Reshaping a nanobody against a DUF306 domain

The surface covered by this nanobody was a stretch of β-strands and adjoining loops on a DUF306 domain-containing protein from Bacteroidota. It mixed exposed hydrophobic side chains with serines, threonines and a few charged groups. The nanobody met it with all three CDR loops and part of its framework. All structures here were computed, and every effect described rests on a model's assessment of the predicted interface rather than on a measurement.

Target sequence: MINRFLLIFALVTFFCCQKEDFQNNLAETILGNWNIEEGGNFFFEKDSFSASLGCNTFFGEIKITDETINFYLIASTKIGCNDQLRQLEEQFVLLLENSTLIFNIDENLAKLYNSERELIFTLYRK

Starting nanobody sequence: QVQLVESGGGLVQAGGSLTLSCVASGRTSSIDIMGWFRQAPGKEREFVAAIAVIDGSTNYADSVKGRFTISRDDAKNTVYLQMNSLKPEETAVYYCAAVTREYYDYGYDVQRYWGQGTQVTVSS

Residues are numbered sequentially along each chain, without an antibody numbering scheme. Each round made swaps in the best design so far and was judged against it.

Round 1. D55N+Y108T was predicted to be very harmful. In CDR2, D55 had hydrogen-bonded to the backbone of target K78, while Y108 in CDR3 had rested against target S52 and G54 and bonded to the G54 backbone. The swaps removed a negative charge and an aromatic ring together. The variant could not be placed reliably on the target, and neither swap could be blamed individually.

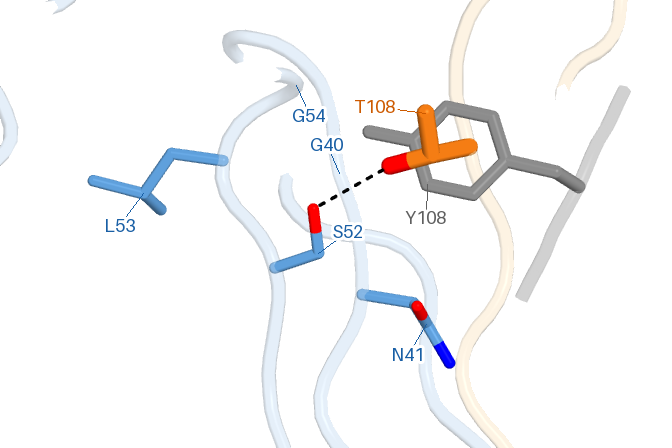
Y108T near target N41, S52 and G54, with the old side chain gray, the new one orange and target residues blue. Throughout, dashed lines are the polar contacts of just the one model drawn; the text counts only contacts that most of the models share.

Round 2. With A52K, predicted binding was sharply reduced. This CDR2 alanine had sat against target T77, and the lysine variant gave no dependable model of the complex. A long, charged side chain was probably hard to accommodate so close to the target, where it would have to give up some of its surrounding water.

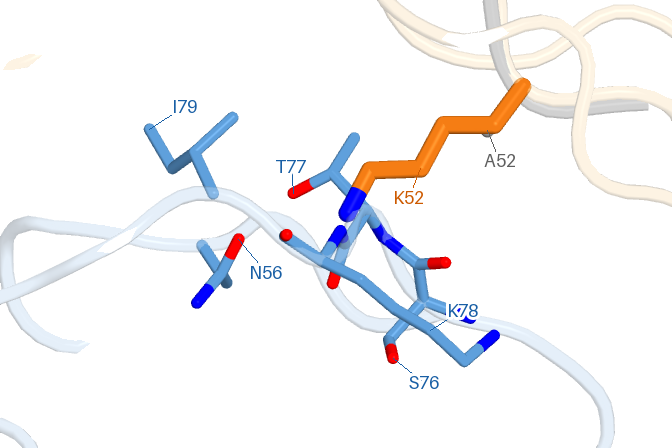
A52K beside target S76, T77 and K78, with the variant laid onto the earlier design's pose.

Round 3. D32H underperformed badly in silico. D32 in CDR1 had hydrogen-bonded to target T57 and touched both T57 and T77. With histidine, the binding mode became uncertain. A compact carboxylate is a good acceptor for a threonine hydroxyl, and the bulkier, mostly neutral ring may have been unable to reproduce that fit.

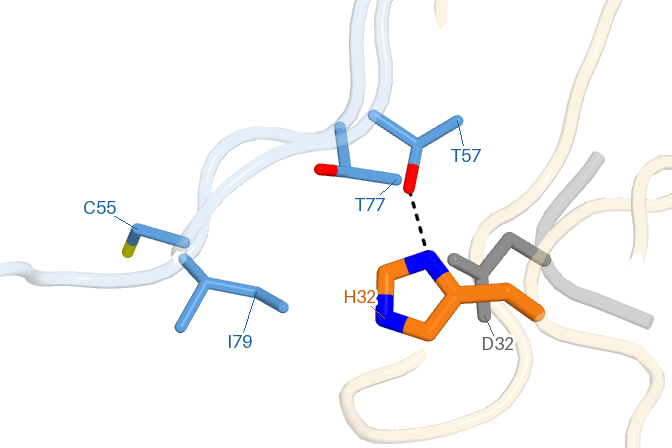
D32H with target C55, T57, T77 and I79.

Round 4. R101Y was predicted to be strongly harmful. From CDR3, R101 had formed hydrogen bonds to target T57 and the backbone of target C55. Arginine carries several donors at the end of a flexible chain, whereas tyrosine holds one hydroxyl on a rigid ring. That difference may explain why no convincing complex emerged.

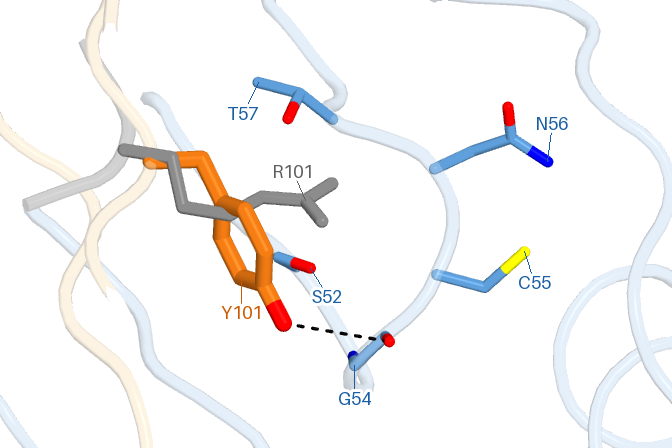
R101Y next to target C55, N56 and T57.

Round 5. D55N+R101K reduced predicted binding. These conservative swaps altered the binder's links to the target's K78 backbone and to its C55 and T57, and the resulting pose was too uncertain to interpret. Lysine kept the positive charge but lacked arginine's spread of donors. Since D55N came with it, its own cost remained unknown.

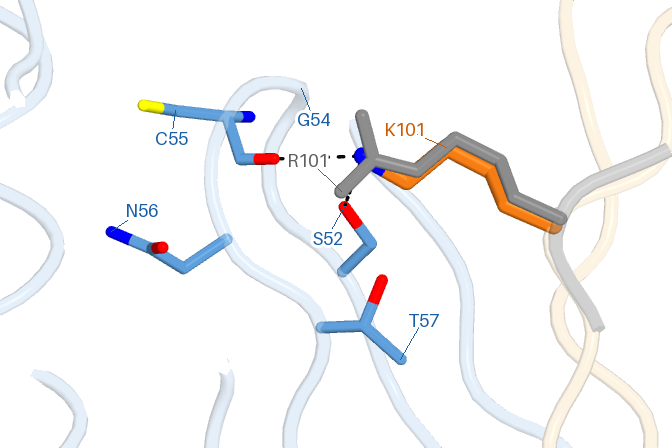
R101K with target S52, C55, N56 and T57.

Round 6. Y108K fell far below the best design so far in silico. Lysine replaced the CDR3 ring that had lain over target S52 and G54, and the model no longer settled on a trustworthy arrangement. This small, uncharged patch probably offered little to compensate a long, positively charged side chain.

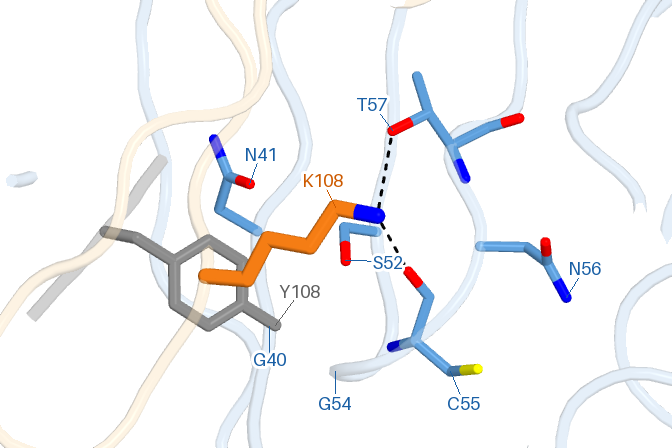
Y108K near target S52, G54 and C55.

Round 7. Y108H+R112K was predicted to be harmful. H108 stayed against target S52 and G54, reached C55 and hydrogen-bonded to S52, but lost the bond to the G54 backbone. Further along CDR3, R112 had lain against target F43 and F59, formed a salt bridge with E45, and bonded to S48, S50 and the F49 backbone. K112 kept most of this but lost the bonds to S50 and F49. Binder D55 also let go of the target K78 backbone. The thinner hydrogen bonding was a plausible cause, although the swaps were not separated. The starting design remained the best so far.

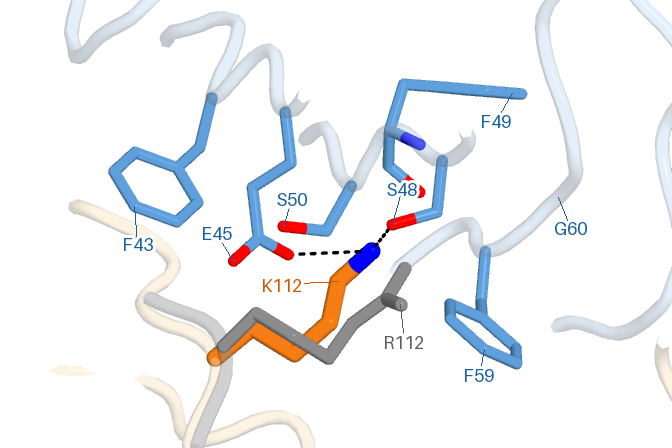
R112K among target F43, E45, S48, S50 and F59.

Round 8. A52I improved predicted binding. Where alanine had reached only target T77, isoleucine lay along A75, S76 and T77. Nearby, binder I33 shifted from target T57 and S76 toward A75, and binder I54 lost touch with target I79. Taken with A52K, the result suggested that this CDR2 position had room for a larger side chain if it was nonpolar and fairly compact. A52I was carried forward.

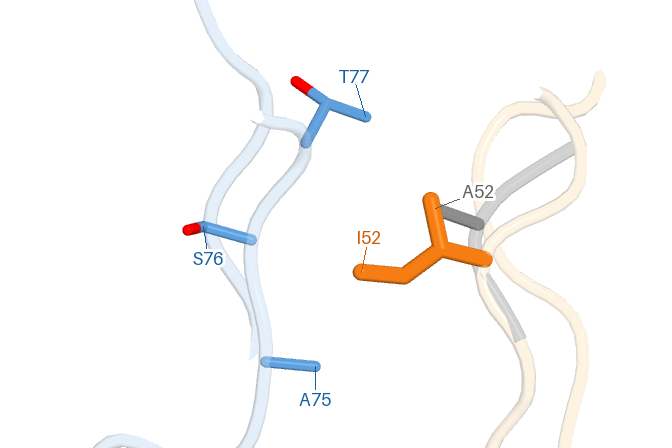
A52I alongside target A75, S76 and T77.

Round 9. V110W caused a large reduction in predicted binding. The CDR3 valine had nestled against target S50, A51 and T57 while its backbone hydrogen-bonded to target N41. Tryptophan left the complex without a reliable pose. Its double ring was probably too large for the space and may have pushed the loop away from the target's strands.

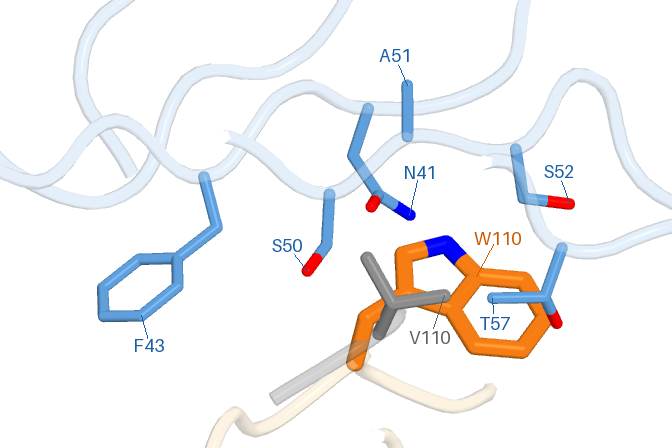
V110W with target N41, S50, A51 and T57.

Round 10. I33L+R112K underperformed in silico. In CDR1, I33 had touched target F59 and A75, but leucine, which branches further from the backbone, kept only F59. K112 again held the salt bridge to target E45 and the bond to S48 while losing those to S50 and the F49 backbone. Either loss could have mattered, but keeping the charge pair was not enough to protect this variant.

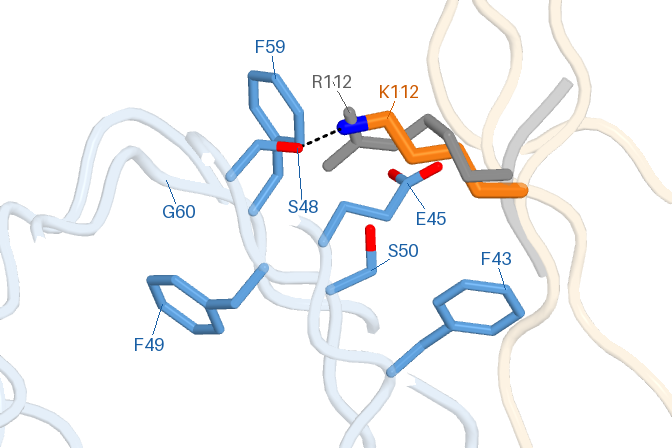
R112K with target E45, S48, F49, S50 and F59.

Round 11. Y106G+Y108S was predicted to be helpful. Position 106 in CDR3 had no persistent contact with the target before or after. Y108 had by now been touching and hydrogen-bonding to target S52, G54 and C55. Serine gave up G54 and C55 but bonded to S52 through both side chain and backbone. Binder V110 also reached target S52, while binder R101 lost its bond to target T57. A smaller residue and a flexible glycine may have let the loop settle closer, though neither swap was tested alone. The ring at 108 was evidently dispensable in this setting, and both swaps joined A52I in the best design so far.

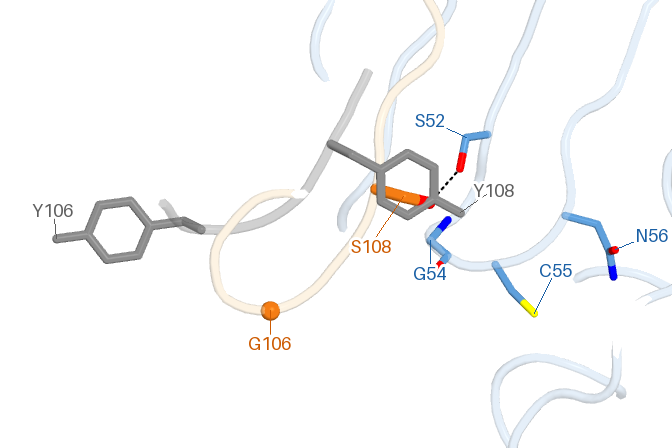
Y108S and Y106G near target S52, G54, C55 and N56.

Round 12. Under R101S, predicted binding was reduced. The arginine had been only grazing target C55 and T57, and serine kept just a faint contact with T57. Elsewhere, binder I52 lost target A75, binder V99 lost target S50, and the backbone of binder S108 no longer bonded to target S52. The arginine may therefore have supported the interface more than its light contacts implied.

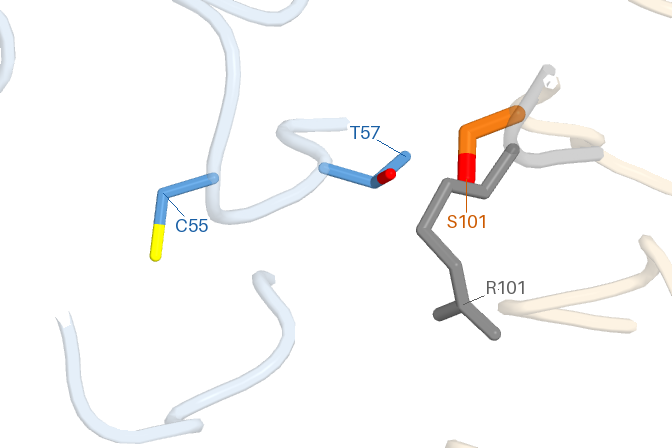
R101S beside target C55 and T57.

Round 13. Y104L was predicted to be harmful. This CDR3 tyrosine had hydrogen-bonded to the backbone of target G40, whereas leucine, with no polar group, made no lasting contact. The backbone bond from binder S108 to target S52 also disappeared. New bonds from binder R101 to target T57 and from binder D109 to target N41 apparently did not make up the difference.

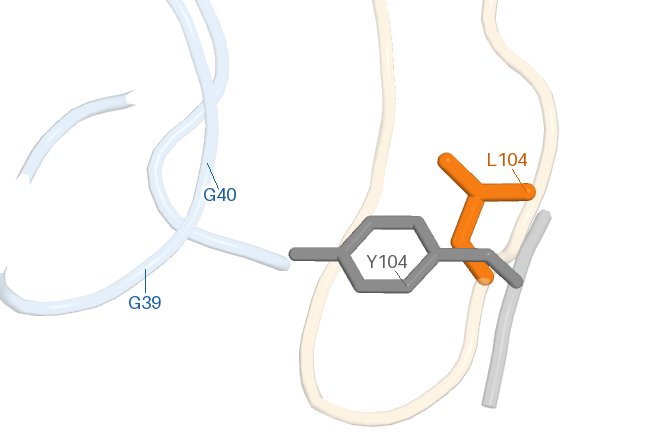
Y104L near target G39 and G40.

Round 14. A50Q+G107L underperformed by a wide margin in silico. A50 in CDR2 had only brushed target F59 and I74, and G107 in CDR3 had made no regular contact. The variant could not be positioned with confidence. Glutamine may have crowded a hydrophobic patch with a polar group, or leucine may have restricted the loop, and the pair did not distinguish these possibilities.

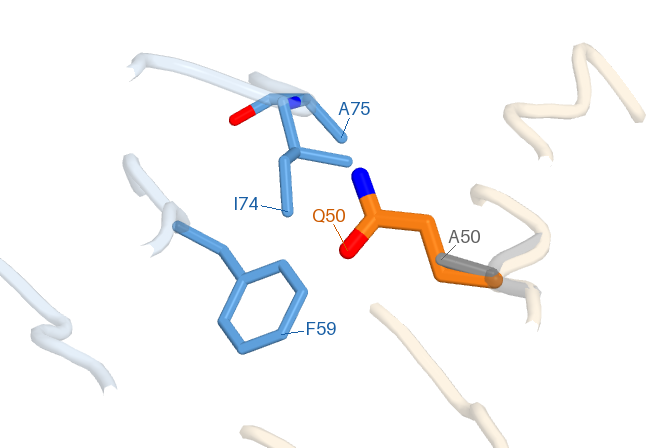
A50Q near target F59, I74 and A75, with the variant laid onto the earlier design's pose.

Round 15. D32N+V99Q greatly reduced predicted binding. Binder D32 had bonded to target T57 and touched T77, while V99 in CDR3 had rested on target S50, T57 and F59. No credible pose remained. Losing the aspartate's charge and placing a longer, polar amide against a phenylalanine were both plausible costs, centered on the same part of the target.

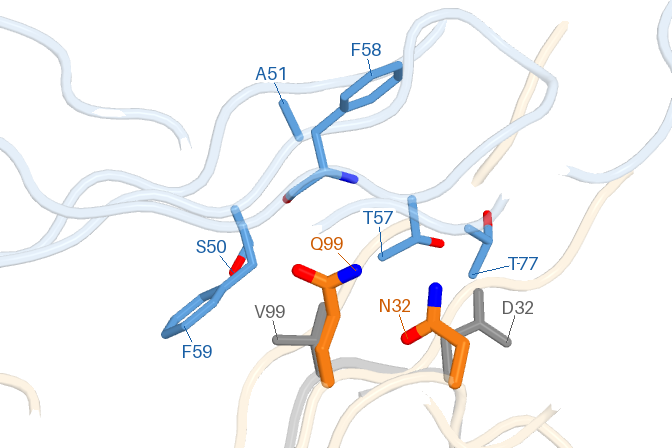
V99Q and D32N near target S50, T57, F59 and T77, with the variant laid onto the earlier design's pose.

Round 16. G107F underperformed the best design so far in silico. Neither glycine nor phenylalanine engaged the target consistently, so direct contacts did not explain the result. Binder R101 regained its bond to target T57, but binder I52 lost target A75 and binder S108 lost its backbone bond to target S52. Glycine allows backbone angles that other residues resist, and CDR3 may have relied on that freedom.

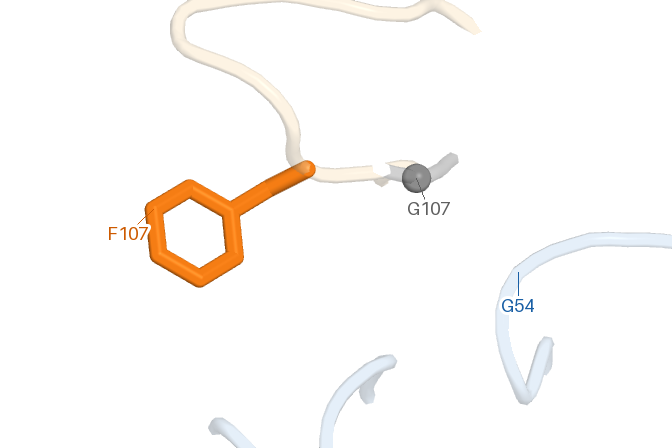
G107F near target G54.

Round 17. R112H improved predicted binding by a large margin. The arginine had formed a salt bridge with target E45, bonded to S48 and S50, and touched F43, S50 and F59. Histidine replaced the salt bridge with a hydrogen bond, kept both serine bonds, and fitted against target F43, E45, S48, F49, S50 and F59. In the framework, binder F37 traded target S48 for E61 and I74, while binder F47 lost some contact with target F59 and E61. A compact ring able to donate and accept hydrogen bonds seemed to suit this mixed aromatic and polar site better than a long cation. The swap was kept.

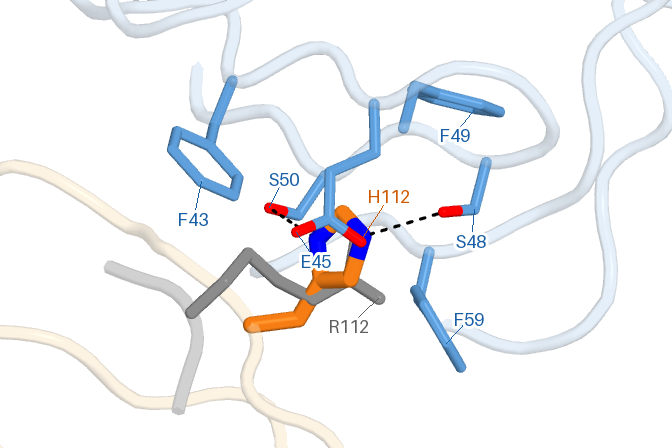
R112H among target F43, E45, S48, F49, S50 and F59.

The best design overall carried A52I+Y106G+Y108S+R112H. It far outperformed the starting nanobody in silico, and its interface was predicted with confidence.

Final nanobody sequence: QVQLVESGGGLVQAGGSLTLSCVASGRTSSIDIMGWFRQAPGKEREFVAAIIVIDGSTNYADSVKGRFTISRDDAKNTVYLQMNSLKPEETAVYYCAAVTREYYDGGSDVQHYWGQGTQVTVSS

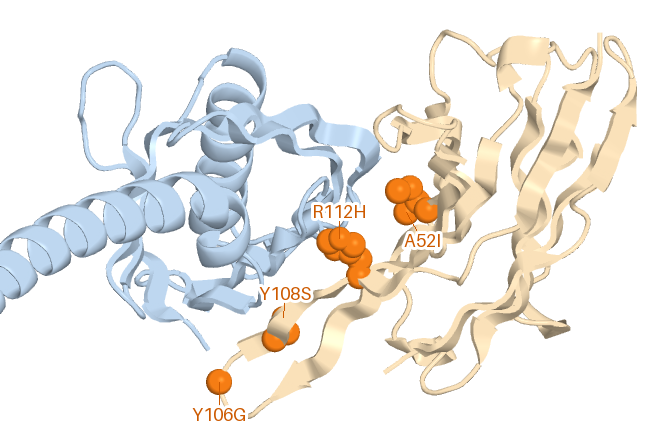
The final complex, with the target pale blue, the binder pale orange and the side chains that differ from the start as orange spheres.

The predictions favored a binder that covered the target's strands with compact, closely fitting side chains. Target F59 was a hub, met by binder I33, F37, V99 and H112. At binder position 112, histidine was preferred for combining ring contacts with hydrogen bonds to target E45, S48 and S50. Target A75 to T77 suited a branched hydrophobic residue at binder position 52, and the area around target S50 and A51 suited a small one at 110.

Around this core, the predictions favored keeping aspartate at binder position 32 for target T57, tyrosine at 104, and arginine at 101, which in the final model bonded to target S52, T57 and the C55 and N56 backbone. Salt bridges from binder R45 to target D47 and from binder D109 to target K126 persisted, as did the bond from binder W114 to target E45, although these positions were never varied. In CDR3, glycine at 107 was preferred, and glycine at 106 with serine at 108 was favored as a pair. The predictions argued against lysine at 52 or 108, bulky rings at 32, 101, 107 or 110, and shortening R101 to serine. Lysine at 112 and glutamine at 50 or 99 also fared poorly, but were seen only alongside other swaps.